The target is a HEPN domain-containing protein from Cyanobacteriota.

Target sequence: MNRSKDWFHQAAADLAQAQLSAEAGHHEWACFACHQAVEKALKAIHLQQGQQSWGHGLGRSFRELPPAVAADLANAVCDLEDRLRVLDALYIPTRYPDSLPEGAPTDHFGRLQSSDALSHARALLDAIRLALADA

Starting minibinder sequence: GPTESERILAAAIYGMLAFDYDYDRELAEEYYELARNSDGEDYEEYAENYRHARSDARDYEDHLNYIYEHYLQ

This is the structural model for those sequences.
């Protein structure tokens, strides 16, 4: 079974769910789904390289890729590591919304945050999709 | 309580995480068996991967339980 392709297929499904959540006005859910989409897409490319990826850190997962693969992705996506930092910052606040000190997640996440997260996740998935196809 | 829209979206998020959970749970089972049937450096590698897979599966399980308790029950 091609586990790499299965993971990327699920990454694309997560991104589609992020778009639907944003359209429904649930911007915190959209942000979380964007993080998950990129996490799964990175998992797919790790598996193609014969590696396992652990944990939820997107920047760490990227830096753990073989150097040539990481360089190709960084050349394909402007500001790649900064985009991953943005998405990484979204994980904890959107995973357990009741853990926020200042009220509900809808108080902290709006259309601008979900639109930004979607832009980053699309760029990452587009580049990873091409990288997976070229291997 | 949660609205109908919230329940529908929570169910979708639950499905997203269940995919990761099932993978890591099965992977933990696989590494457990590999470790049990090995020794030396192979054992150390398999046991370490077992601990990682188990830890990630538990994180997903905690998140799934949170979603279920707050949105889906």
């Amino acid at each position: 079974m091609n586990r790499s392709k299965d993971w990327f297929h699920q990454a694309a499904a997560d991104l589609a769910q992020a778009q639907l959540s944003a359209e429904a006005g649930h911007h915190e859910w959209a942000c979380f789904a964007c993080h998950q989409a990129v996490e799964k897409a990175l998992k797919a490319i790790h598996l193609q390289q014969g590696q396992q990826s652990w944990g939820h850190g997107l920047g760490r997962s990227f830096r753990e890729l073989p150097p040539a693969v990481a360089a190709d992705l960084a050349n394909a996506v402007c500001d790649l590591e900064d985009r991953l930092r943005v998405l990484d910052a979204l994980y904890i606040p959107t995973r357990y919304p009741d853990s926020l000190p200042e009220g509900a997640p809808t108080d902290h996440f709006g259309r601008l945050q979900s639109s930004d997260a979607l832009s980053h996740a699309r760029a990452l998935l587009d580049a990873i999709r091409l990288a997976l196809a070229d291997a | 309580g949660p609205t109908e829209s919230e329940r529908i979206l929570a169910a979708a998020i639950y499905g997203m995480l269940a995919f990761d959970y099932d993978y890591d749970r099965e992977l933990a089972e696989e590494y457990y068996e590999l470790a049990r049937n090995s020794d030396g450096e192979d054992y150390e590698e398999y046991a370490e991967n077992y601990r990682h897979a188990r830890s990630d599966a538990r994180d997903y399980e905690d998140h799934l339980n949170y979603i279920y308790e707050h949105y889906l029950q």

All structures and binding effects described here were predicted computationally, not measured.

## Round 1: Asp59Tyr

Asp59Tyr, in the binder's second helix, was predicted to impair binding. Asp59 had a backbone hydrogen bond with target Arg95. Tyrosine instead lay against target His56 and Arg95 and hydrogen-bonded to target Tyr91. Binder Tyr60 gained a hydrogen bond to His56, but binder His63 lost its bond to the Arg95 backbone. The original bonds around Arg95 may have been worth more than their replacements, and the starting design was kept.

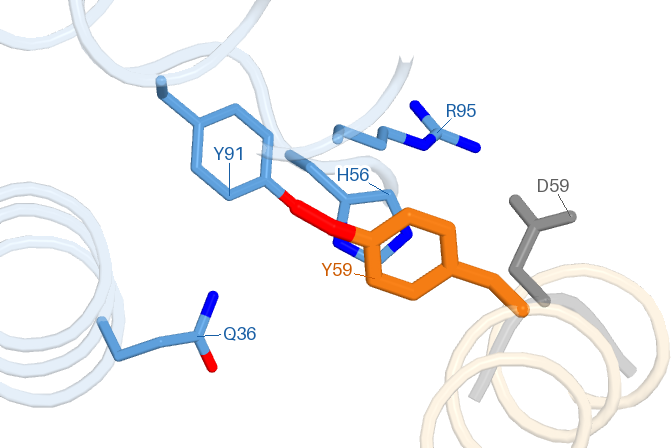
Asp59Tyr, with the old side chain in gray, the new one in orange, and target Gln36, His56, Tyr91 and Arg95 in blue. Dashes in these pictures mark polar contacts in a single prediction; the text goes by what most predictions agree on, which may be fewer bonds.

## Round 2: Asp20Leu

With Asp20Leu in the first helix, predicted affinity fell sharply. The aspartate had touched target Trp7 and formed a salt bridge with target Lys40, while sitting near the like charge of target Glu39. Leucine only packed against Trp7 and Lys40, and binder Met16 lost contact with target Gln36. A bulky nonpolar group probably fit poorly among these charged neighbors. The edit was dropped.

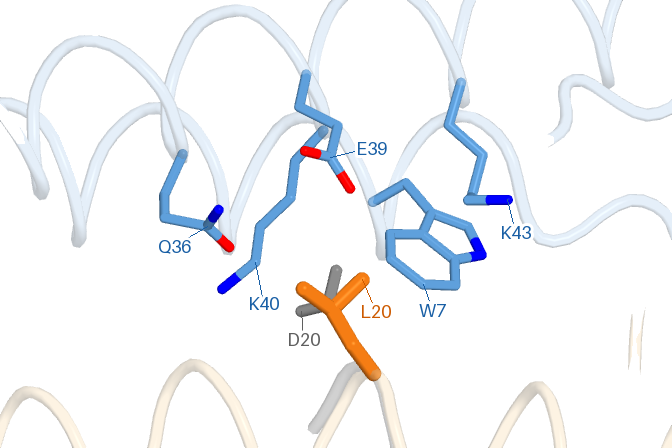
Asp20Leu among target Trp7, Gln36, Glu39, Lys40 and Lys43.

## Round 3: Leu17Phe

The first-helix variant Leu17Phe was predicted to bind more weakly. Phenylalanine retained leucine's contact with target Phe32 and added target Gln36. However, binder Ala12 separated from target Gln17, and binder Tyr23 from target Lys43 and Gln52, suggesting that the larger ring shifted the helix. Leu17 stayed.

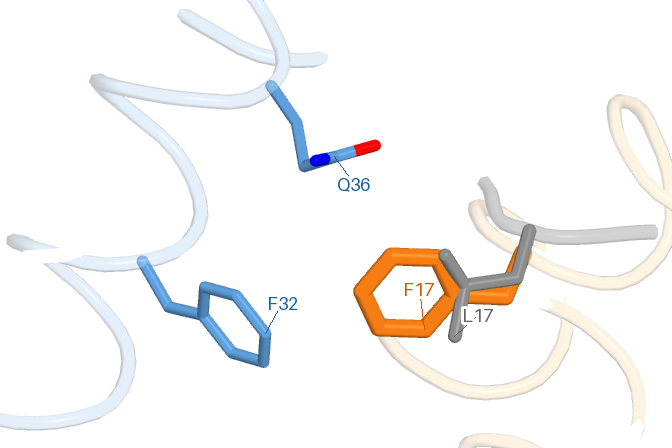
Leu17Phe beside target Phe32 and Gln36.

## Round 4: Ala10Met

Ala10Met, also in the first helix, had a negative predicted effect and was set aside. Methionine rested against target Trp29, which alanine had only grazed. Despite some added packing elsewhere, binder Asp59 and His63 lost their hydrogen bonds with target Arg95, and binder Tyr23 left target Lys43. Extra bulk here may have disturbed the seating of both helices.

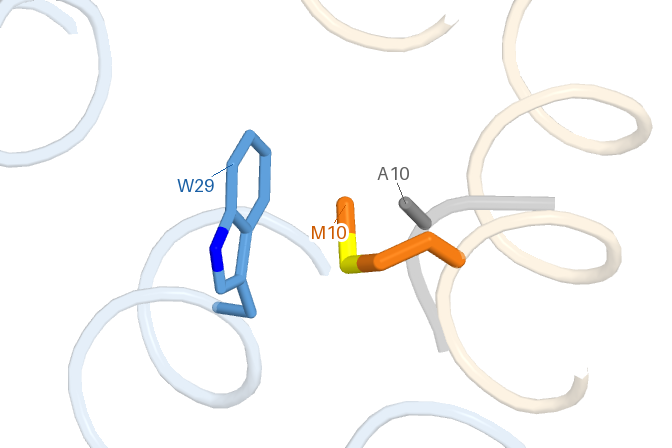
Ala10Met next to target Trp29.

## Round 5: His70Gln

His70Gln, near the end of the second helix, was predicted to be tolerated, with no clear gain. Neither side chain made lasting contact with the target, which likely explains the indifference. His70 was retained.

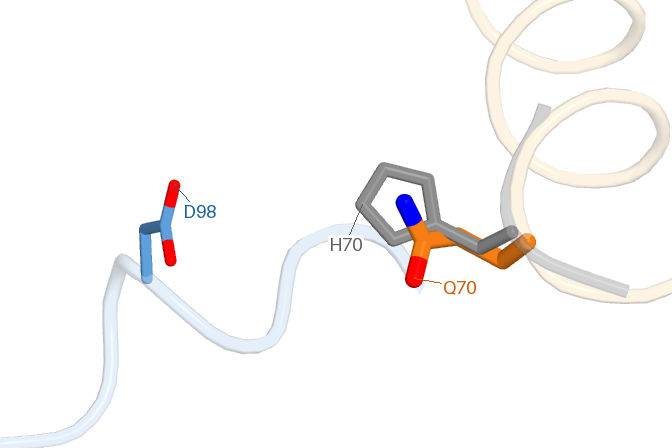
His70Gln, shown with target Asp98.

## Round 6: His52Glu

His52Glu, in the second helix, was predicted to be severely damaging and was discarded. Histidine had lain against target Trp54, and a charged carboxylate may be a poor substitute for a ring beside that indole. The variant could not be placed reliably on the target, so there were no new contacts to check this against.

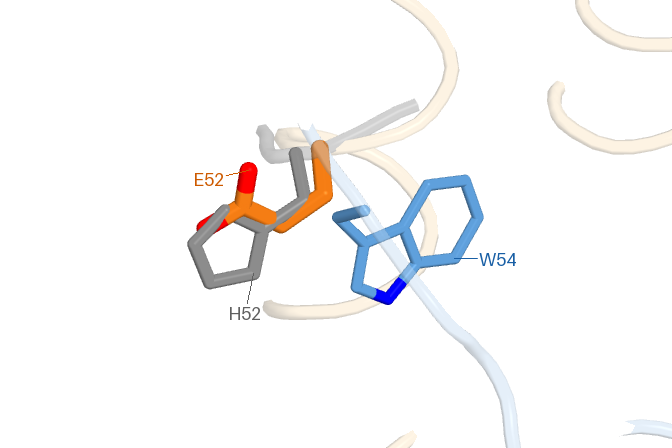
The His52Glu site and target Trp54.

## Round 7: Met16Pro

Predicted affinity fell steeply with Met16Pro, in the middle of the first helix. Methionine had nestled among target Asp14, Gln17, Ala33 and Gln36, with a backbone hydrogen bond to target Lys40. The proline variant gave no dependable binding geometry. Proline lacks both methionine's reach and the amide hydrogen a helix relies on, and either loss could be responsible. Met16 stayed.

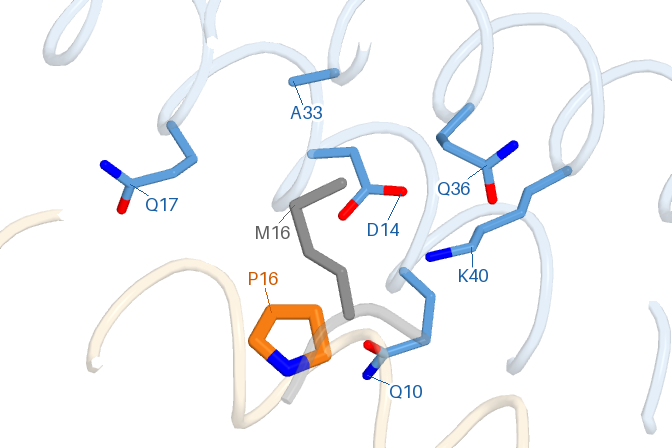
The Met16Pro site with target Asp14, Gln17, Ala33, Gln36 and Lys40.

## Round 8: Tyr66Val

Tyr66Val, in the second helix, left predicted affinity about the same. Tyrosine had packed against target Tyr96 and Pro97, whereas valine merely brushed target Ser99 and Leu100. Binder Asp59 and His63 lost their hydrogen bonds with target Arg95, but binder Asp62 and His63 reached target Thr94, and His63 bonded to target Tyr91. These changes may have offset each other. Tyr66 was kept.

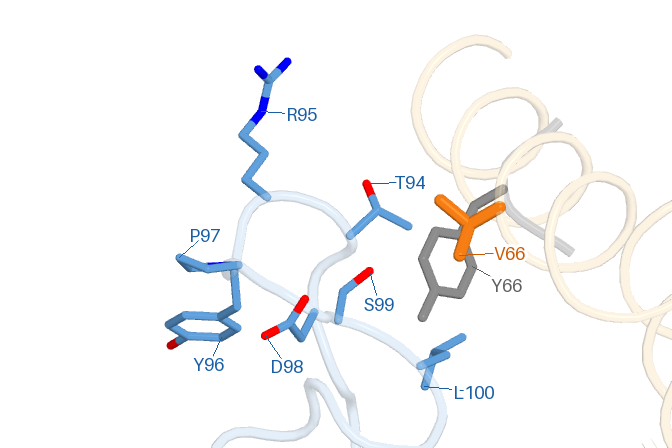
Tyr66Val alongside the target stretch from Thr94 to Leu100.

## Round 9: Asp59Leu

Asp59Leu was predicted to impair binding greatly and was not adopted. Aspartate had hydrogen-bonded with target Arg95, while the leucine variant's placement was too uncertain to assign contacts. Together with the tyrosine result, this suggested that a small acidic residue suits the positively charged Arg95 better than a larger, more hydrophobic one does.

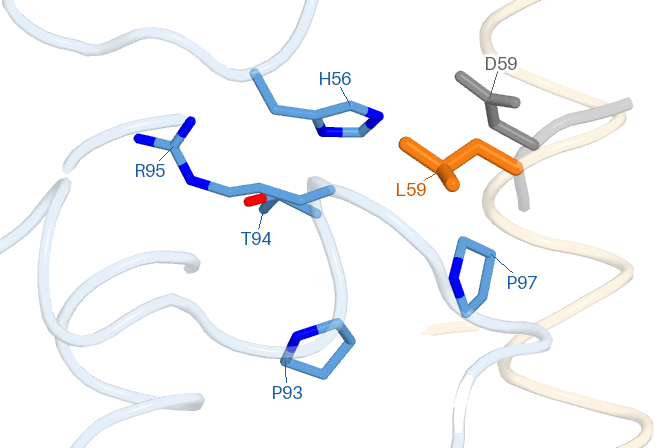
The Asp59Leu site with target His56, Pro93, Thr94, Arg95 and Pro97.

## Round 10: Asp24Ser

The predicted effect of Asp24Ser, in the first helix, was neutral. Aspartate had only skimmed target Trp54 and serine found no consistent partner, so little seemed to be at stake. The starting sequence remained the best design so far.

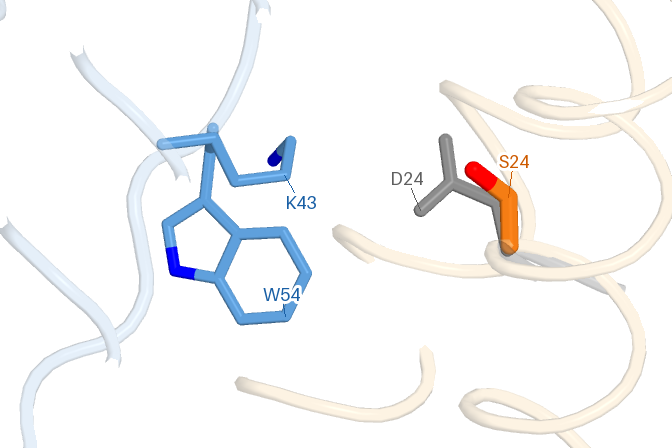
Asp24Ser, shown with target Lys43 and Trp54.

## Round 11: Leu9Met

Leu9Met, early in the first helix, was predicted to improve binding. Leucine had packed against target His26, and methionine kept that contact while extending to target Ser21. His26 also exchanged its packing with binder Glu6 for a hydrogen bond with binder Ser5. The longer, unbranched side chain probably followed this surface more closely. This variant became the best design so far.

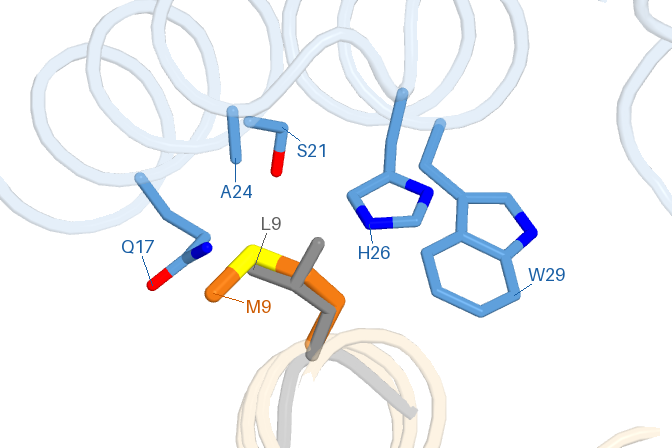
Leu9Met near target Gln17, Ser21, Ala24, His26 and Trp29.

## Round 12: Ser55Ala

Added to the Met9 design, Ser55Ala made no appreciable difference to predicted affinity. Neither residue engaged the target steadily from this second-helix position. Binder Ala10 picked up a contact with target Trp29 to no evident benefit, and the edit was not carried forward.

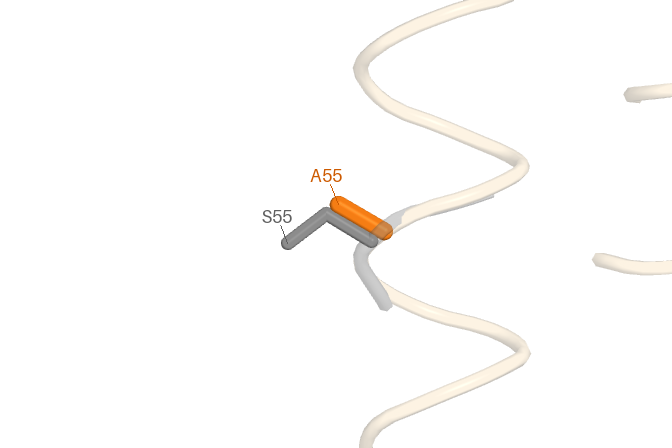
Ser55Ala, with no target residue near enough to draw.

## Round 13: Ile13Trp

With Ile13Trp in the first helix, the design was predicted to bind much more weakly. Isoleucine had sat against target Phe32. Tryptophan instead met target Gln17, Trp29 and Ala33 and hydrogen-bonded to target Ser21. Although other contacts also appeared, binder Met16 lost target Ala33 and Gln36, and binder Ala12 lost Gln17. The indole seemed to crowd its neighbors out of their places, and Ile13 was kept.

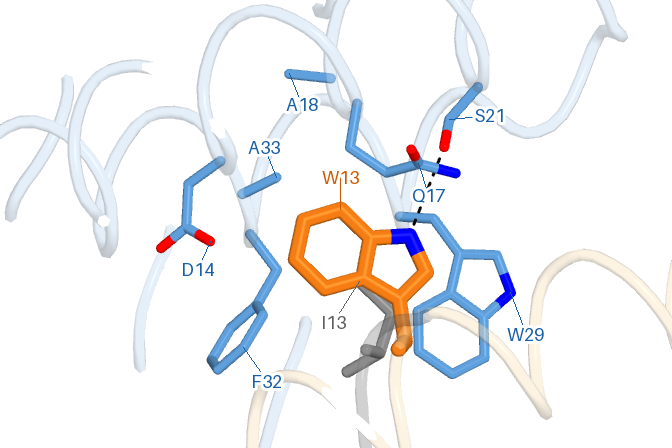
Ile13Trp among target Gln17, Ser21, Trp29, Phe32 and Ala33.

## Round 14: Ala12Thr

Ala12Thr, in the first helix, had a strongly negative predicted effect and was dropped. Both residues touched target Gln17, but with threonine, binder Met16 lost its backbone hydrogen bond to target Lys40 and binder Tyr23 lost target Lys43. Threonine is larger, branched and less suited to a helix, so it may have hindered a close approach.

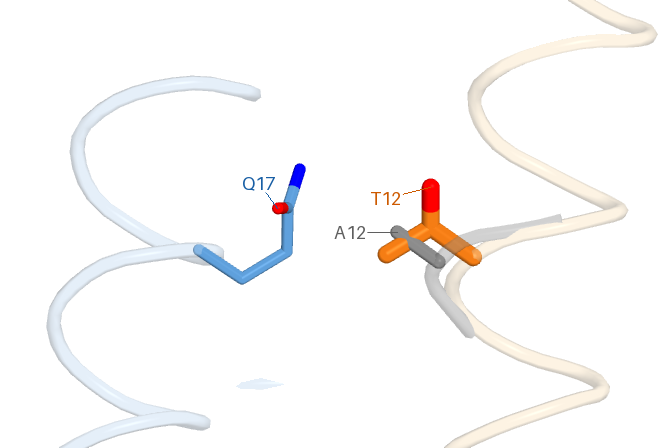
Ala12Thr beside target Gln17.

## Round 15: Tyr23Val

Predicted affinity fell with Tyr23Val, farther along the first helix. Tyrosine had spanned target Arg3, Trp7 and Lys43 and hydrogen-bonded to target Gln52, while the shorter valine reached only Trp7. A new salt bridge from binder Glu26 to Arg3 and packing of binder Tyr31 against target Trp54 apparently did not compensate. Tyr23 stayed.

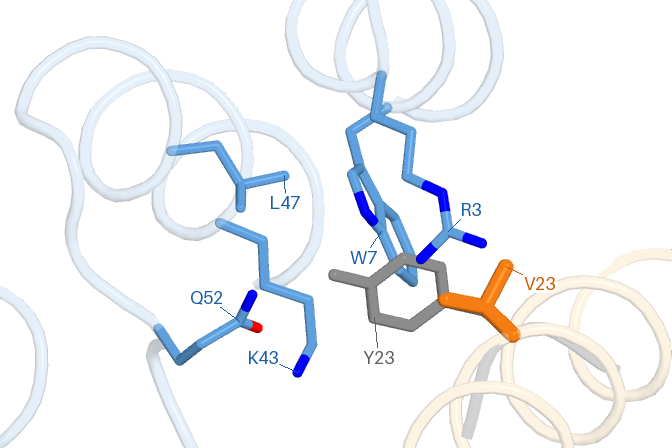
Tyr23Val with target Arg3, Trp7, Lys43, Leu47 and Gln52.

## Round 16: Met9His

Met9His was predicted to be advantageous. Histidine preserved methionine's packing with target Ser21 and His26, added target Leu20, Ala24 and Trp29, and hydrogen-bonded to target Gln17 and Ser21. Binder Ala10 also settled against Trp29. This patch mixes polar and nonpolar groups, and a compact ring with hydrogen-bonding nitrogens plausibly served both. The His9 variant became the best design so far.

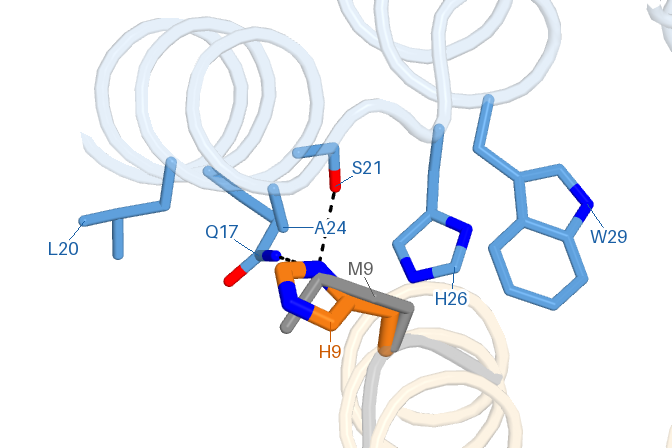
Met9His among target Gln17, Leu20, Ser21, Ala24, His26 and Trp29.

## Round 17: Asp20Ser

When Asp20Ser was added to the His9 design, predicted affinity rose. Serine kept the contact with target Trp7, giving up the salt bridge to target Lys40 but also removing the negative charge beside target Glu39. Binder Asp59 meanwhile gained packing with target His56 and lost a salt bridge with target Arg95.

Relief of the repulsion probably outweighed the lost charge pairing. Leucine had removed the same charge and fared badly, so serine's small size or polarity likely mattered too. The edit was carried forward.

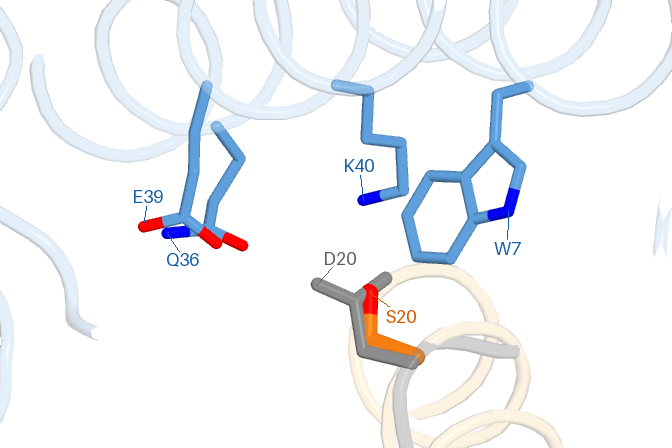
Asp20Ser near target Trp7, Gln36, Glu39 and Lys40.

## Round 18: Tyr66His

Tyr66His was predicted to leave binding essentially unchanged. In the best design so far, tyrosine leaned on target Pro97 and Asp98. Histidine packed against target Tyr96 and hydrogen-bonded to Asp98, apparently an even exchange. Tyr66 was retained.

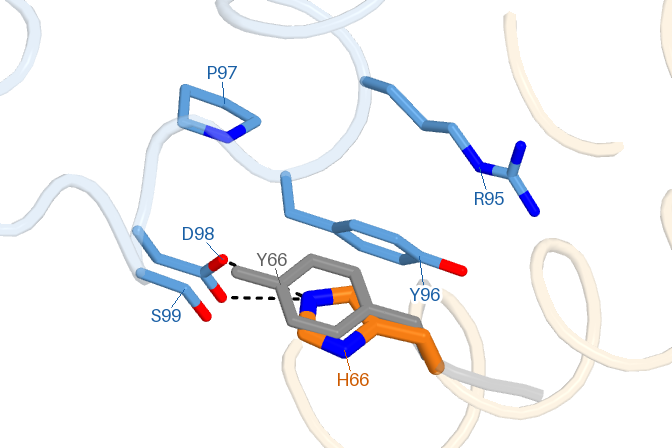
Tyr66His beside target Arg95, Tyr96, Pro97, Asp98 and Ser99.

## The final design

The best design overall came from round 17. It carried Leu9His and Asp20Ser and was predicted to bind far more tightly than the start, with a confidently modelled interface.

Final sequence: GPTESERIHAAAIYGMLAFSYDYDRELAEEYYELARNSDGEDYEEYAENYRHARSDARDYEDHLNYIYEHYLQ

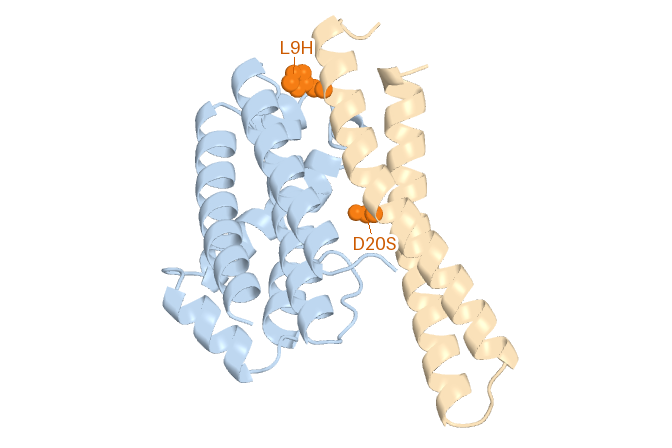
The final complex, with the target in pale blue, the binder in pale orange, and the changed side chains, His9 and Ser20, as orange spheres.

## What this target wants from a binder

Along the binder's first helix, the predictions favored histidine at position 9, able both to pack near target His26 and Trp29 and to hydrogen-bond with target Gln17 and Ser21. At position 20 they favored a small, neutral, polar residue beside target Glu39 and Lys40. Between these, small Ala10 and Ala12, aliphatic Ile13 and Leu17, and the long Met16 each outperformed the one replacement tried. So did the far-reaching Tyr23 near target Trp7 and Lys43.

On the second helix, they favored the His52 ring against target Trp54 and the acidic Asp59 near target Arg95. Binder Asp56, Tyr60 and His63 supplied further hydrogen bonds but were never varied. Positions 24, 55, 66 and 70 accepted the substitutions tried without benefit.

The predictions argued against extra bulk at binder positions 10, 12, 13 and 17, proline at 16, a short valine at 23, glutamate at 52, and larger hydrophobic residues at 20 or 59. Bigger side chains often gained local contacts while costing others across the interface.